# A minibinder for cofilin-1-like isoform X1

This site on cofilin-1-like isoform X1, a tetrapod protein, combines a β-strand, a patch of aromatic and aliphatic side chains, and a rim of mixed charge. A binder has to cover the greasy surface while supplying partners for the polar groups it takes away from water.

Target sequence: MASGVVVSDGVIKMFNDMKVPKSSTPEEVKKRKKAVLFCLSEDKKDIILEEGKEILVGDVGRTVDDLYATFVKMLPDKDCRYALYDAIYETKESKKEDLVFIFWAPESALLKSKMIYARSKDAIKKKRTWIMHEF

Starting binder, 83 residues: QSYRALLRFARRLLLAVIRRMLRELGGGEEEEEEEEEELLERAERHFKPPPRDEDEEGIIVIEVQPLRPPFVKVRVEAEPLSQ

Predicted structure:
């Protein structure tokens, strides 16, 4: 169901780049996003990438000692956010990498903000599905 | 198997959220560790993701709702590519 919120081209590109990374040199791998935040625009009509709110793969273990703490520090106390997080974890037989979509929705956020973010969540998921089919 | 790894990831994320909440309350380090253990037990009770087939491609959705400190609600969903 469309809520009238438009997912920006920048978010769509980021989603695709993180989900299916293109072939890359070691230097390009270090510049891949480990985590990014995105939010509603000020006028609440678009979903956009939040400037300065990212963690790069190359920074993990170098300038970022505690990845989870660093990620959580980027999240606001009284507002909602979306995030994409490239999770790498081990199974019994191999490492598994999943792109995780995180919806951050503190109870203390304004009710209107929580409602808009909750409704817009489905639009983001649907845009991802549409893009997967174009591959 | 892969859902256990996903639960471990979600637990680590939840722990980081809880640590931030406790730090903002100004508790001592020893008090924070005791509260973290209790909160981790609560978090494990709330994490019930569906099983995922290794061949199935989709996106994992985690909803995090901090409540009154130190409480936080987390839901984990697996969203398949098709109905």
């Amino acid at each position: 169901m469309a809520s009238g919120v438009v997912v920006s081209d920048g978010v769509i590109k980021m989603f695709n780049d993180m989900k299916v990374p293109k072939s890359s040199t070691p230097e390009e791998v270090k510049k891949r996003k480990k985590a990014v935040l995105f939010c509603l625009s000020e006028d609440k009509k678009d979903i956009i990438l939040e400037e300065g709110k990212e963690i790069l793969v190359g920074d993990v273990g170098r300038t970022v000692d505690d990845l989870y703490a660093t990620f959580v520090k980027m999240l606001p106390d009284k507002d909602c956010r979306y995030a994409l997080y490239d999770a790498i974890y081990e199974t019994k037989e191999s490492k598994k990498e999943d792109l995780v979509f995180i919806f951050w929705a503190p109870e203390s956020a304004l009710l209107k903000s929580k409602m808009i973010y909750a409704r817009s969540k489905d639009a983001i998921k649907k845009k991802r599905t549409w893009i997967m089919h174009e591959f | 198997q892969s859902y256990r790894a996903l639960l471990r990831f979600a637990r680590r994320l939840l722990l980081a959220v809880i640590r931030r909440m406790l730090r903002e309350l100004g508790g001592g380090e020893e008090e924070e560790e005791e509260e973290e253990e209790e909160l981790l037990e609560r978090a494990e009770r709330h994490f019930k993701p569906p099983p995922r087939d290794e061949d199935e491609e989709g996106i994992i959705v985690i909803e995090v709702q901090p409540l009154r400190p130190p409480f936080v609600k987390v839901r984990v969903e697996a969203e398949p590519l098709s109905q």

The binder lays its first helix across the hydrophobic patch and pairs its first strand with the target's strand. All structures and effects on binding here are computed, not measured. Each variant is made from the running best and compared with it. Mutations are always in the binder, and the contacts named for them are target residues.

## The first helix and the paired strand

In R20Y/E24Q/L81V, binder Arg20 starts out salt-bridged to target Asp77, hydrogen-bonded to the backbone of Val72 and Leu75, and resting on Val72 and Trp104. Binder Glu24 lies near the like-charged Asp77, and Leu81 grazes Arg128 and His133. If the binder undergoes these mutations, the complex is predicted to form less readily. Tyr20 lies on target Val72 and Lys73, Gln24 has no steady partner, and Val81 meets Lys19. Losing the arginine's polar network is a plausible cost, though it is not isolated.

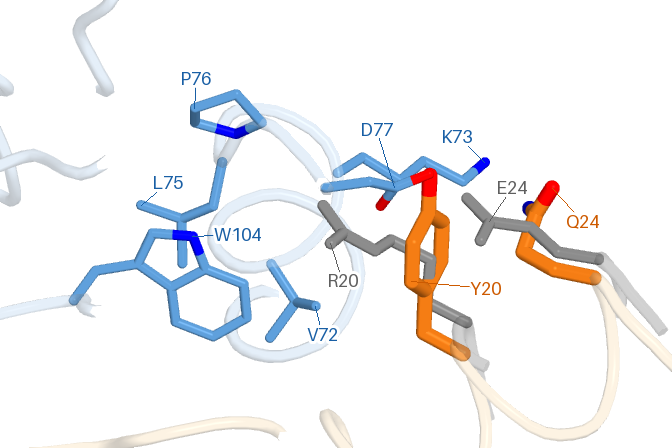
R20Y and E24Q near target Val72, Asp77 and Trp104, with old side chains gray, new ones orange and target residues blue. Each close-up shows one of several predicted models, with close polar atoms joined by dashes; the discussion ignores those that don't recur across predictions.

A16P replaces a binder alanine that sits against target Tyr68 and Val72. Owing to this mutation, the complex is predicted to weaken greatly. No reliable pose emerges. Proline lacks the amide hydrogen a helix needs, so it probably distorts the helix where it meets the target.

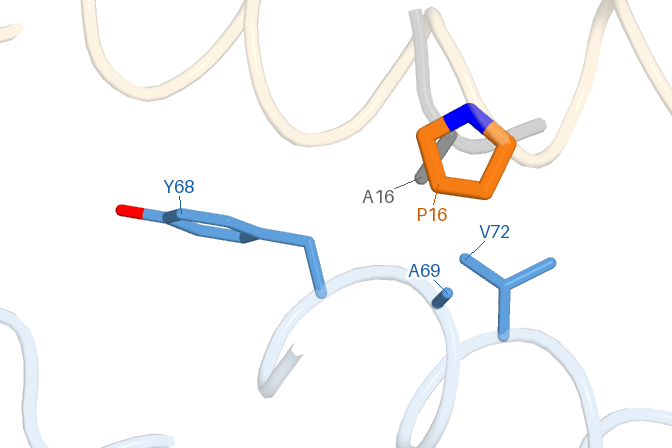
A16P beside target Tyr68, Ala69 and Val72.

F9M/I62F/E63D alters binder Phe9, nestled among target Tyr68, Tyr85, Ala87 and Val100, and two strand residues: Ile62 on Val100, and Glu63, which leans on Phe103 and pairs with Lys121. What these mutations do to predicted binding is weaken it. Met9 keeps the same neighbors, Phe62 adds target Ile102, and Asp63 keeps the salt bridge but leaves Phe103. Methionine may fill the pocket less well than a ring, and aspartate may be too short.

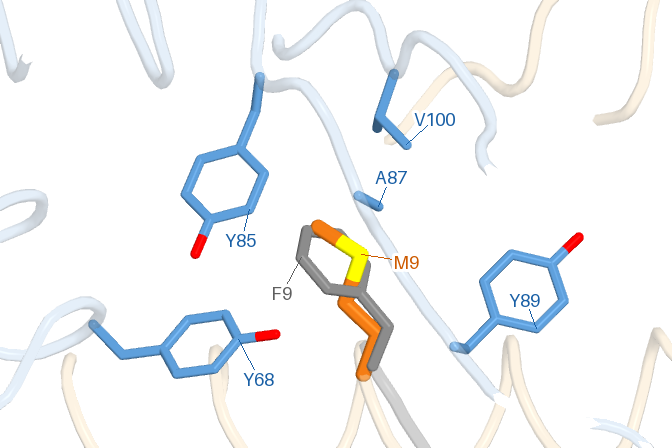
F9M among target Tyr68, Tyr85, Ala87 and Val100.

I62Y/E63Q/E79Y changes the same two strand positions along with binder Glu79, which salt-bridges target Lys125 from the second strand. Our model estimates that it diminishes binding. The pose is uncertain, but removing the charges that face target Lys121 and Lys125, or enlarging residue 62, could be responsible.

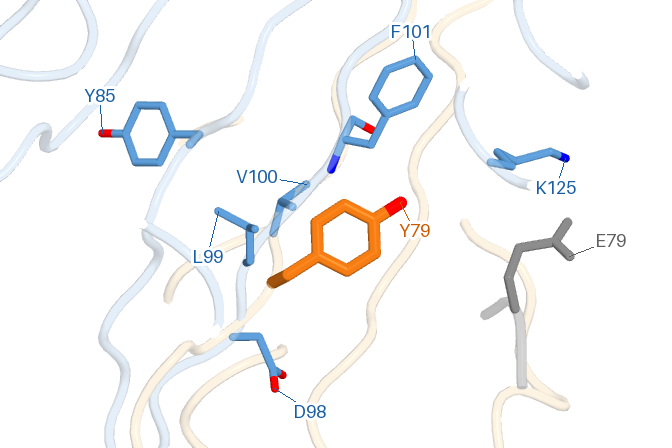
E79Y, with the variant laid onto the earlier pose, near target Phe101 and Lys125.

## The helices, loops and ends of the strand

M21Q changes a methionine in the binder's first helix that has no steady target contact. In this mutant, predicted binding is about preserved, and the running best stands. Gln21 has no partner either, which probably explains the tolerance.

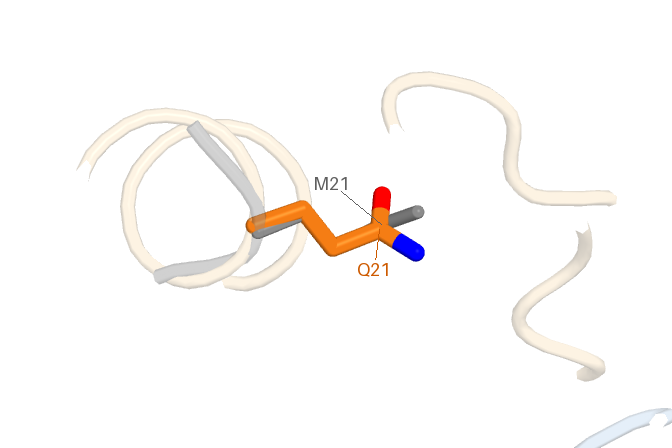
M21Q, with no target residue close enough to draw.

L39G removes a side chain in the binder's second helix, also without steady target contact. If the binder undergoes this mutation, the complex is expected to form more readily, and the variant becomes the running best. Gly39 gains no partner, so the contacts do not explain the improvement.

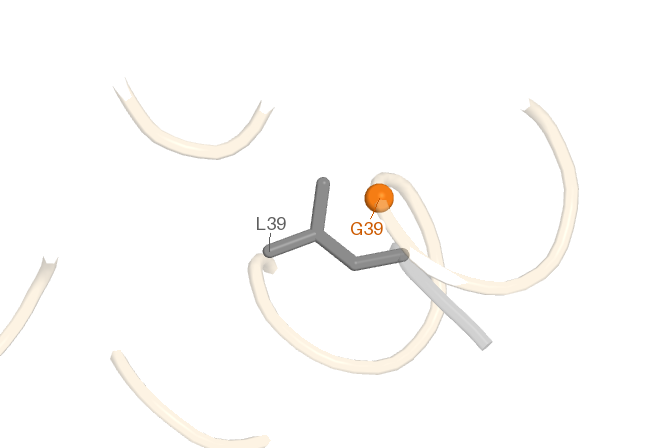
L39G, with no target residue near enough to show.

In E35L/R52Y/I60P, binder Glu35 and Arg52 have no steady partners, while Ile60 covers target Asp98 and Val100 and forms backbone hydrogen bonds with Leu99 and Phe101. Owing to these mutations, the modelled complex weakens sharply. It has no dependable pose. Proline is the chief suspect, since it cannot donate a backbone hydrogen bond to the target's strand.

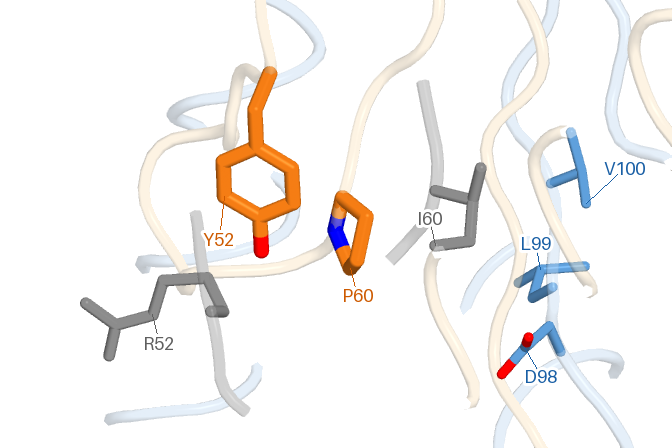
I60P and R52Y, with the variant laid onto the earlier pose, near target Asp98, Leu99 and Val100.

Q1Y/L6Y/L67N replaces binder Gln1, which touches target Lys92, Leu6, which brushes Tyr89, and Leu67, which rests on Glu107. What it does to predicted binding is weaken it greatly. The binder cannot be placed with confidence, and these peripheral contacts offer no clear explanation.

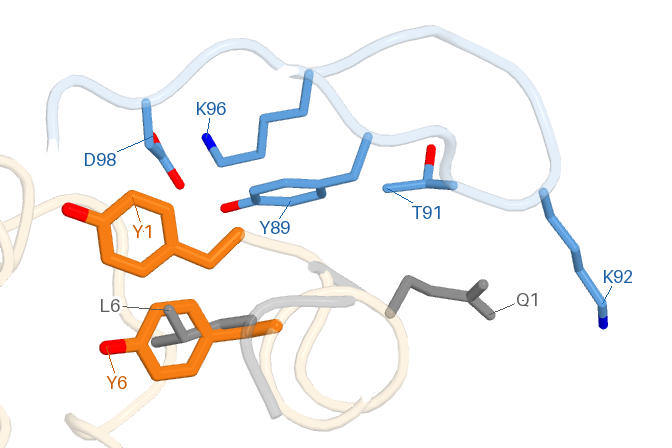
Q1Y and L6Y, with the variant laid onto the earlier pose, near target Tyr89, Lys92 and Lys96.

F9H/E24F/I62Y changes binder Phe9 in its largely aromatic pocket, Glu24 near target Asp77, and Ile62 on Val100. Our model estimates that it diminishes binding severely. No trustworthy pose results. Burying a polar histidine may be costly, and tyrosine at 62 may crowd the interface.

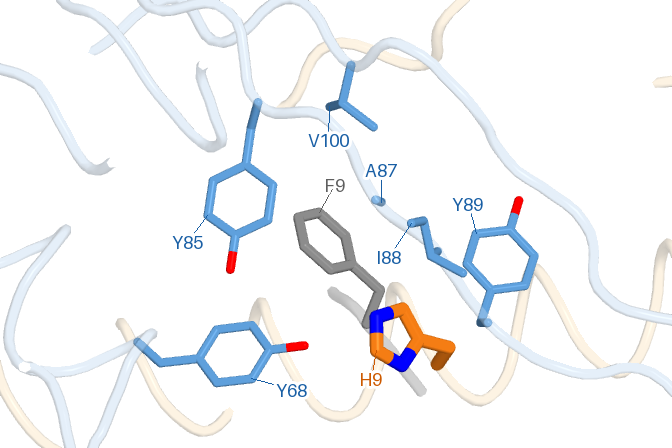
F9H, with the variant laid onto the earlier pose, among target Tyr68, Tyr85, Ala87 and Val100.

A5Y/V17L/E57Q alters binder Ala5 on target Tyr89, Val17 on Val72 and Trp104, and Glu57, which has no steady partner. In this mutant, predicted binding is diminished. Tyr5 reaches target Tyr89, Thr91 and Lys96 and hydrogen-bonds to Ser94, Leu17 keeps Trp104 but loses Val72, and Gln57 stays free. New contacts at the rim may not make up for a poorer fit at the center.

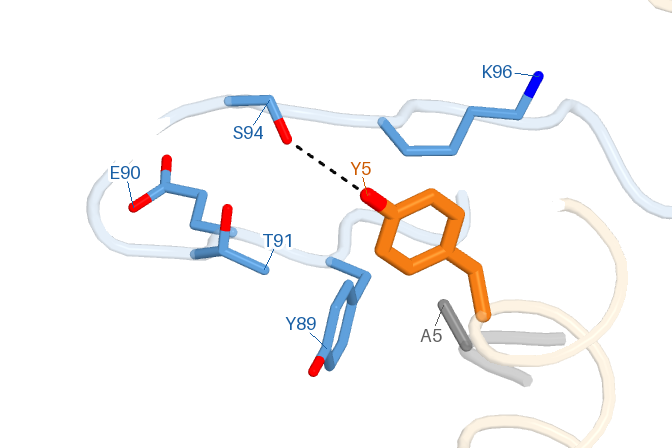
A5Y near target Tyr89, Thr91, Ser94 and Lys96.

## The charged rim and the strand pairing

In E24R/G58Y/E79L, binder Glu24 faces target Asp77, Gly58 skims Lys19, and Glu79 now salt-bridges Lys125 and Arg128. If the binder undergoes these mutations, the complex is predicted to form more readily, and all three are carried forward. Arg24 salt-bridges target Asp77, Tyr58 makes a backbone hydrogen bond to Lys19, and Leu79 lies against Lys125 and Arg128. Binder Pro80 also gains a backbone hydrogen bond to Arg128. Turning repulsion into attraction probably helps, and the long basic side chains offer leucine a nonpolar surface, but no mutation can be credited alone.

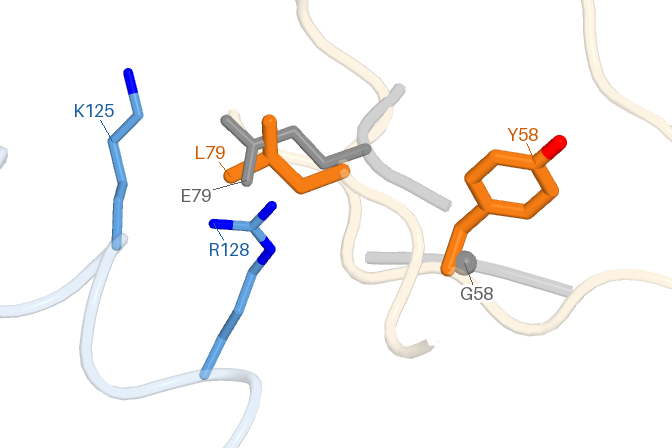
E79L and G58Y, with target Lys125 and Arg128.

I60P alone replaces the binder isoleucine that covers target Asp98 and Val100 and pairs with the backbone of Leu99 and Phe101. Owing to this mutation, the complex is predicted to weaken greatly. Pro60 keeps the side-chain contacts and the Phe101 bond but loses the bond to Leu99. Binder Arg52 also loses a salt bridge to target Asp98, and the Tyr58 and Pro80 hydrogen bonds disappear. The missing amide hydrogen probably loosens this end of the sheet, and could account for the earlier I60P result too.

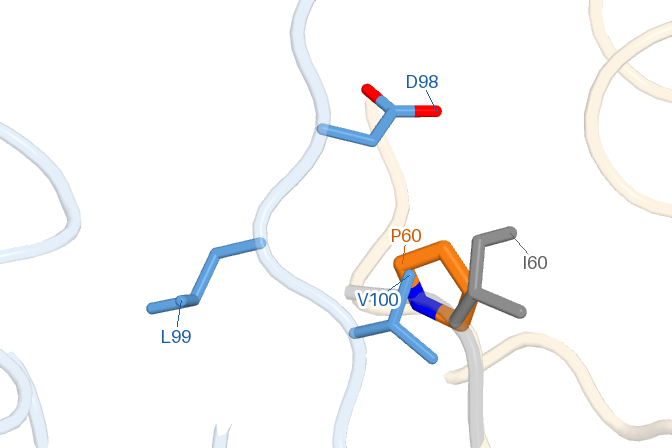
I60P beside target Asp98, Leu99 and Val100.

E57I/P66K/L79R changes binder Glu57, now grazing target Lys19, Leu79 on Lys125 and Arg128, and Pro66, which sits on Trp104 and Pro106 and pairs with the Glu107 backbone. What it does to predicted binding is weaken it drastically. The pose is unresolved. Arg79 would bring positive charge to a positive patch, and Lys66 would give up a compact ring against tryptophan.

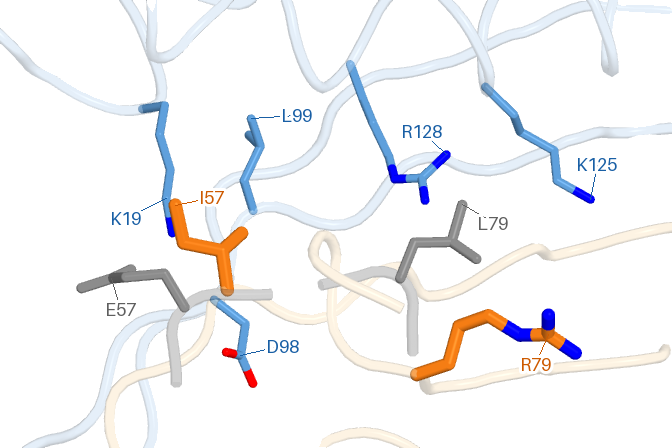
E57I and L79R, with the variant laid onto the earlier pose, near target Lys19, Lys125 and Arg128.

I59T/Q65E/P66S alters binder Ile59 on target Phe15, Gln65 on Ala105, and Pro66 on Trp104 and Pro106. Our model estimates that it diminishes binding greatly. The binder shifts: Thr59 ends up by target Pro106 and Glu107, Glu65 pairs with Phe101 and salt-bridges Arg128, and Ser66 hydrogen-bonds to Asp98. The strand appears to run the other way, suggesting that its nonpolar residues help set its alignment.

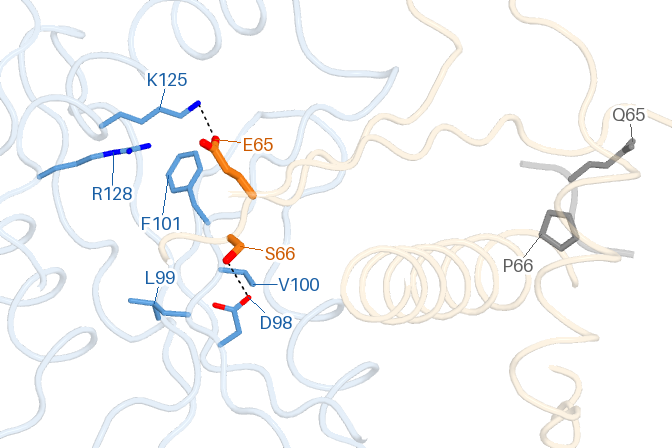
P66S and Q65E, with the old binder laid onto the new pose, near target Asp98, Phe101 and Arg128.

F47V/Y58G/R68S changes binder Phe47, which has no steady target contact, Tyr58, with its backbone bond to target Lys19, and Arg68, which brushes Glu107. In this mutant, predicted binding is much diminished. Val47 stays free, Gly58 only skims Lys19, Ser68 still brushes Glu107, and binder Arg52 loses its bridge to Asp98. These modest changes hardly explain so large a drop, though the binder's own fold may suffer.

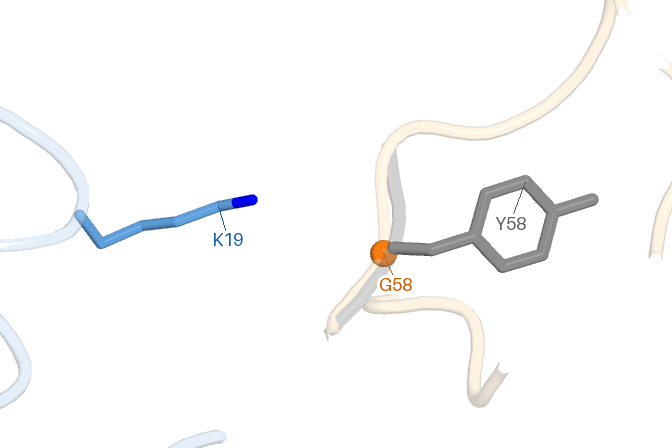
Y58G beside target Lys19.

## Side chains along the paired strand

I62W enlarges the binder residue that lies on target Val100 and pairs with the backbone of Phe101 and Phe103. If the binder undergoes this mutation, the complex is expected to form less readily. Trp62 keeps those contacts and adds Ile102, while binder Leu13 gains target Tyr68 and Arg20 loses Trp104. The ring probably nudges the helix, consistent with the setbacks in variants carrying phenylalanine or tyrosine here.

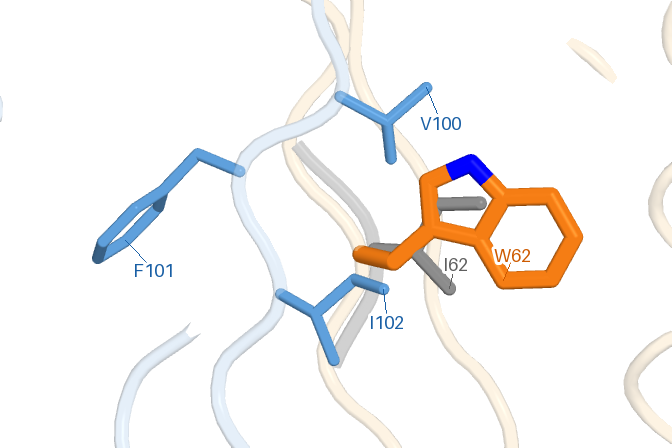
I62W beside target Val100, Phe101 and Ile102.

In Q1N/I59L/V61I, binder Gln1 now has no steady partner, Ile59 touches target Phe15, and Val61 touches Phe101. Owing to these mutations, the complex is predicted to strengthen, and the variant becomes the running best. Asn1 stays free, Leu59 spans target Phe15 and Phe101, and Ile61 reaches Phe101 and Lys125. Fuller aliphatic packing is the likely gain, although the mutations are not separated. Binder Tyr58 loses its bond to Lys19, which therefore seems dispensable.

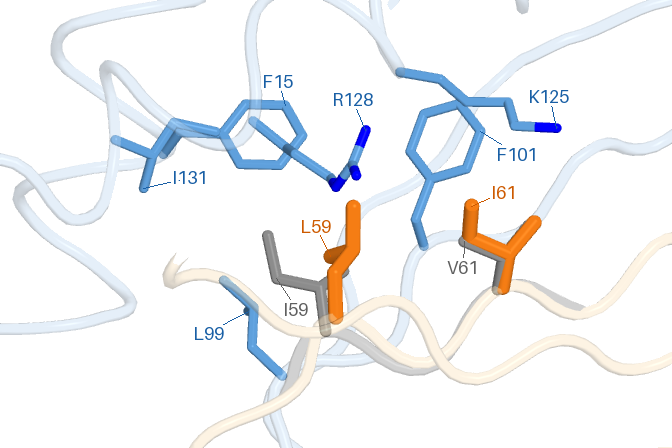
I59L and V61I near target Phe15, Phe101 and Lys125.

## What the target wants

The best design overall carries Q1N/E24R/L39G/G58Y/I59L/V61I/E79L. Its interface is modelled with confidence, and its predicted binding is far better than that of the starting binder.

Final sequence: NSYRALLRFARRLLLAVIRRMLRRLGGGEEEEEEEEEEGLERAERHFKPPPRDEDEEYLIIIEVQPLRPPFVKVRVEALPLSQ

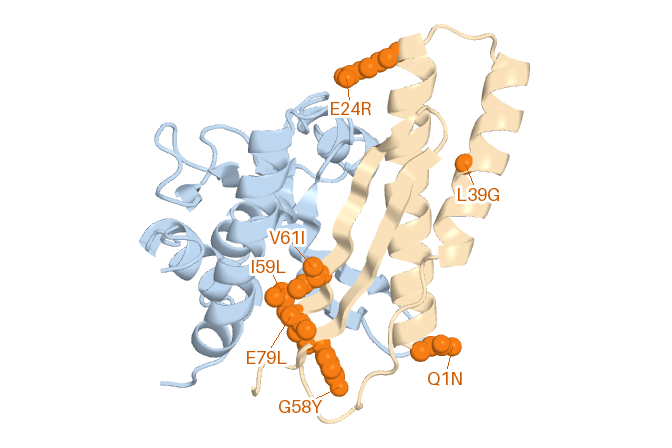
The whole final complex, with the target pale blue, the binder pale orange and side chains that differ from the start as orange spheres.

The predictions favor a regular binder strand from residue 60 to 66, hydrogen-bonded along target Leu99 to Glu107. It suits aliphatic side chains: Leu59 and Ile61 over target Phe101, and Ile60 and Ile62 over Val100, with Pro66 against Trp104. On the helix, the favored design keeps Phe9 in the pocket by target Tyr68 and Tyr85, Leu13 on Phe71, and compact Ala16 and Val17 against Val72.

At the rim, the predictions favor binder Arg20 and Arg24 facing target Asp77, Glu63 facing Lys121, and Leu79 along Lys125 and Arg128, with binder Glu77 supplying a countercharge to Lys125. These preferences rest on contacts and combined mutations. The clearest things to avoid are proline at binder positions 16 and 60 and tryptophan at 62, each tested alone. Less directly, the predictions also disfavor other aromatics at 62, polar replacements at 9, 59 and 66, and like charges facing across the interface.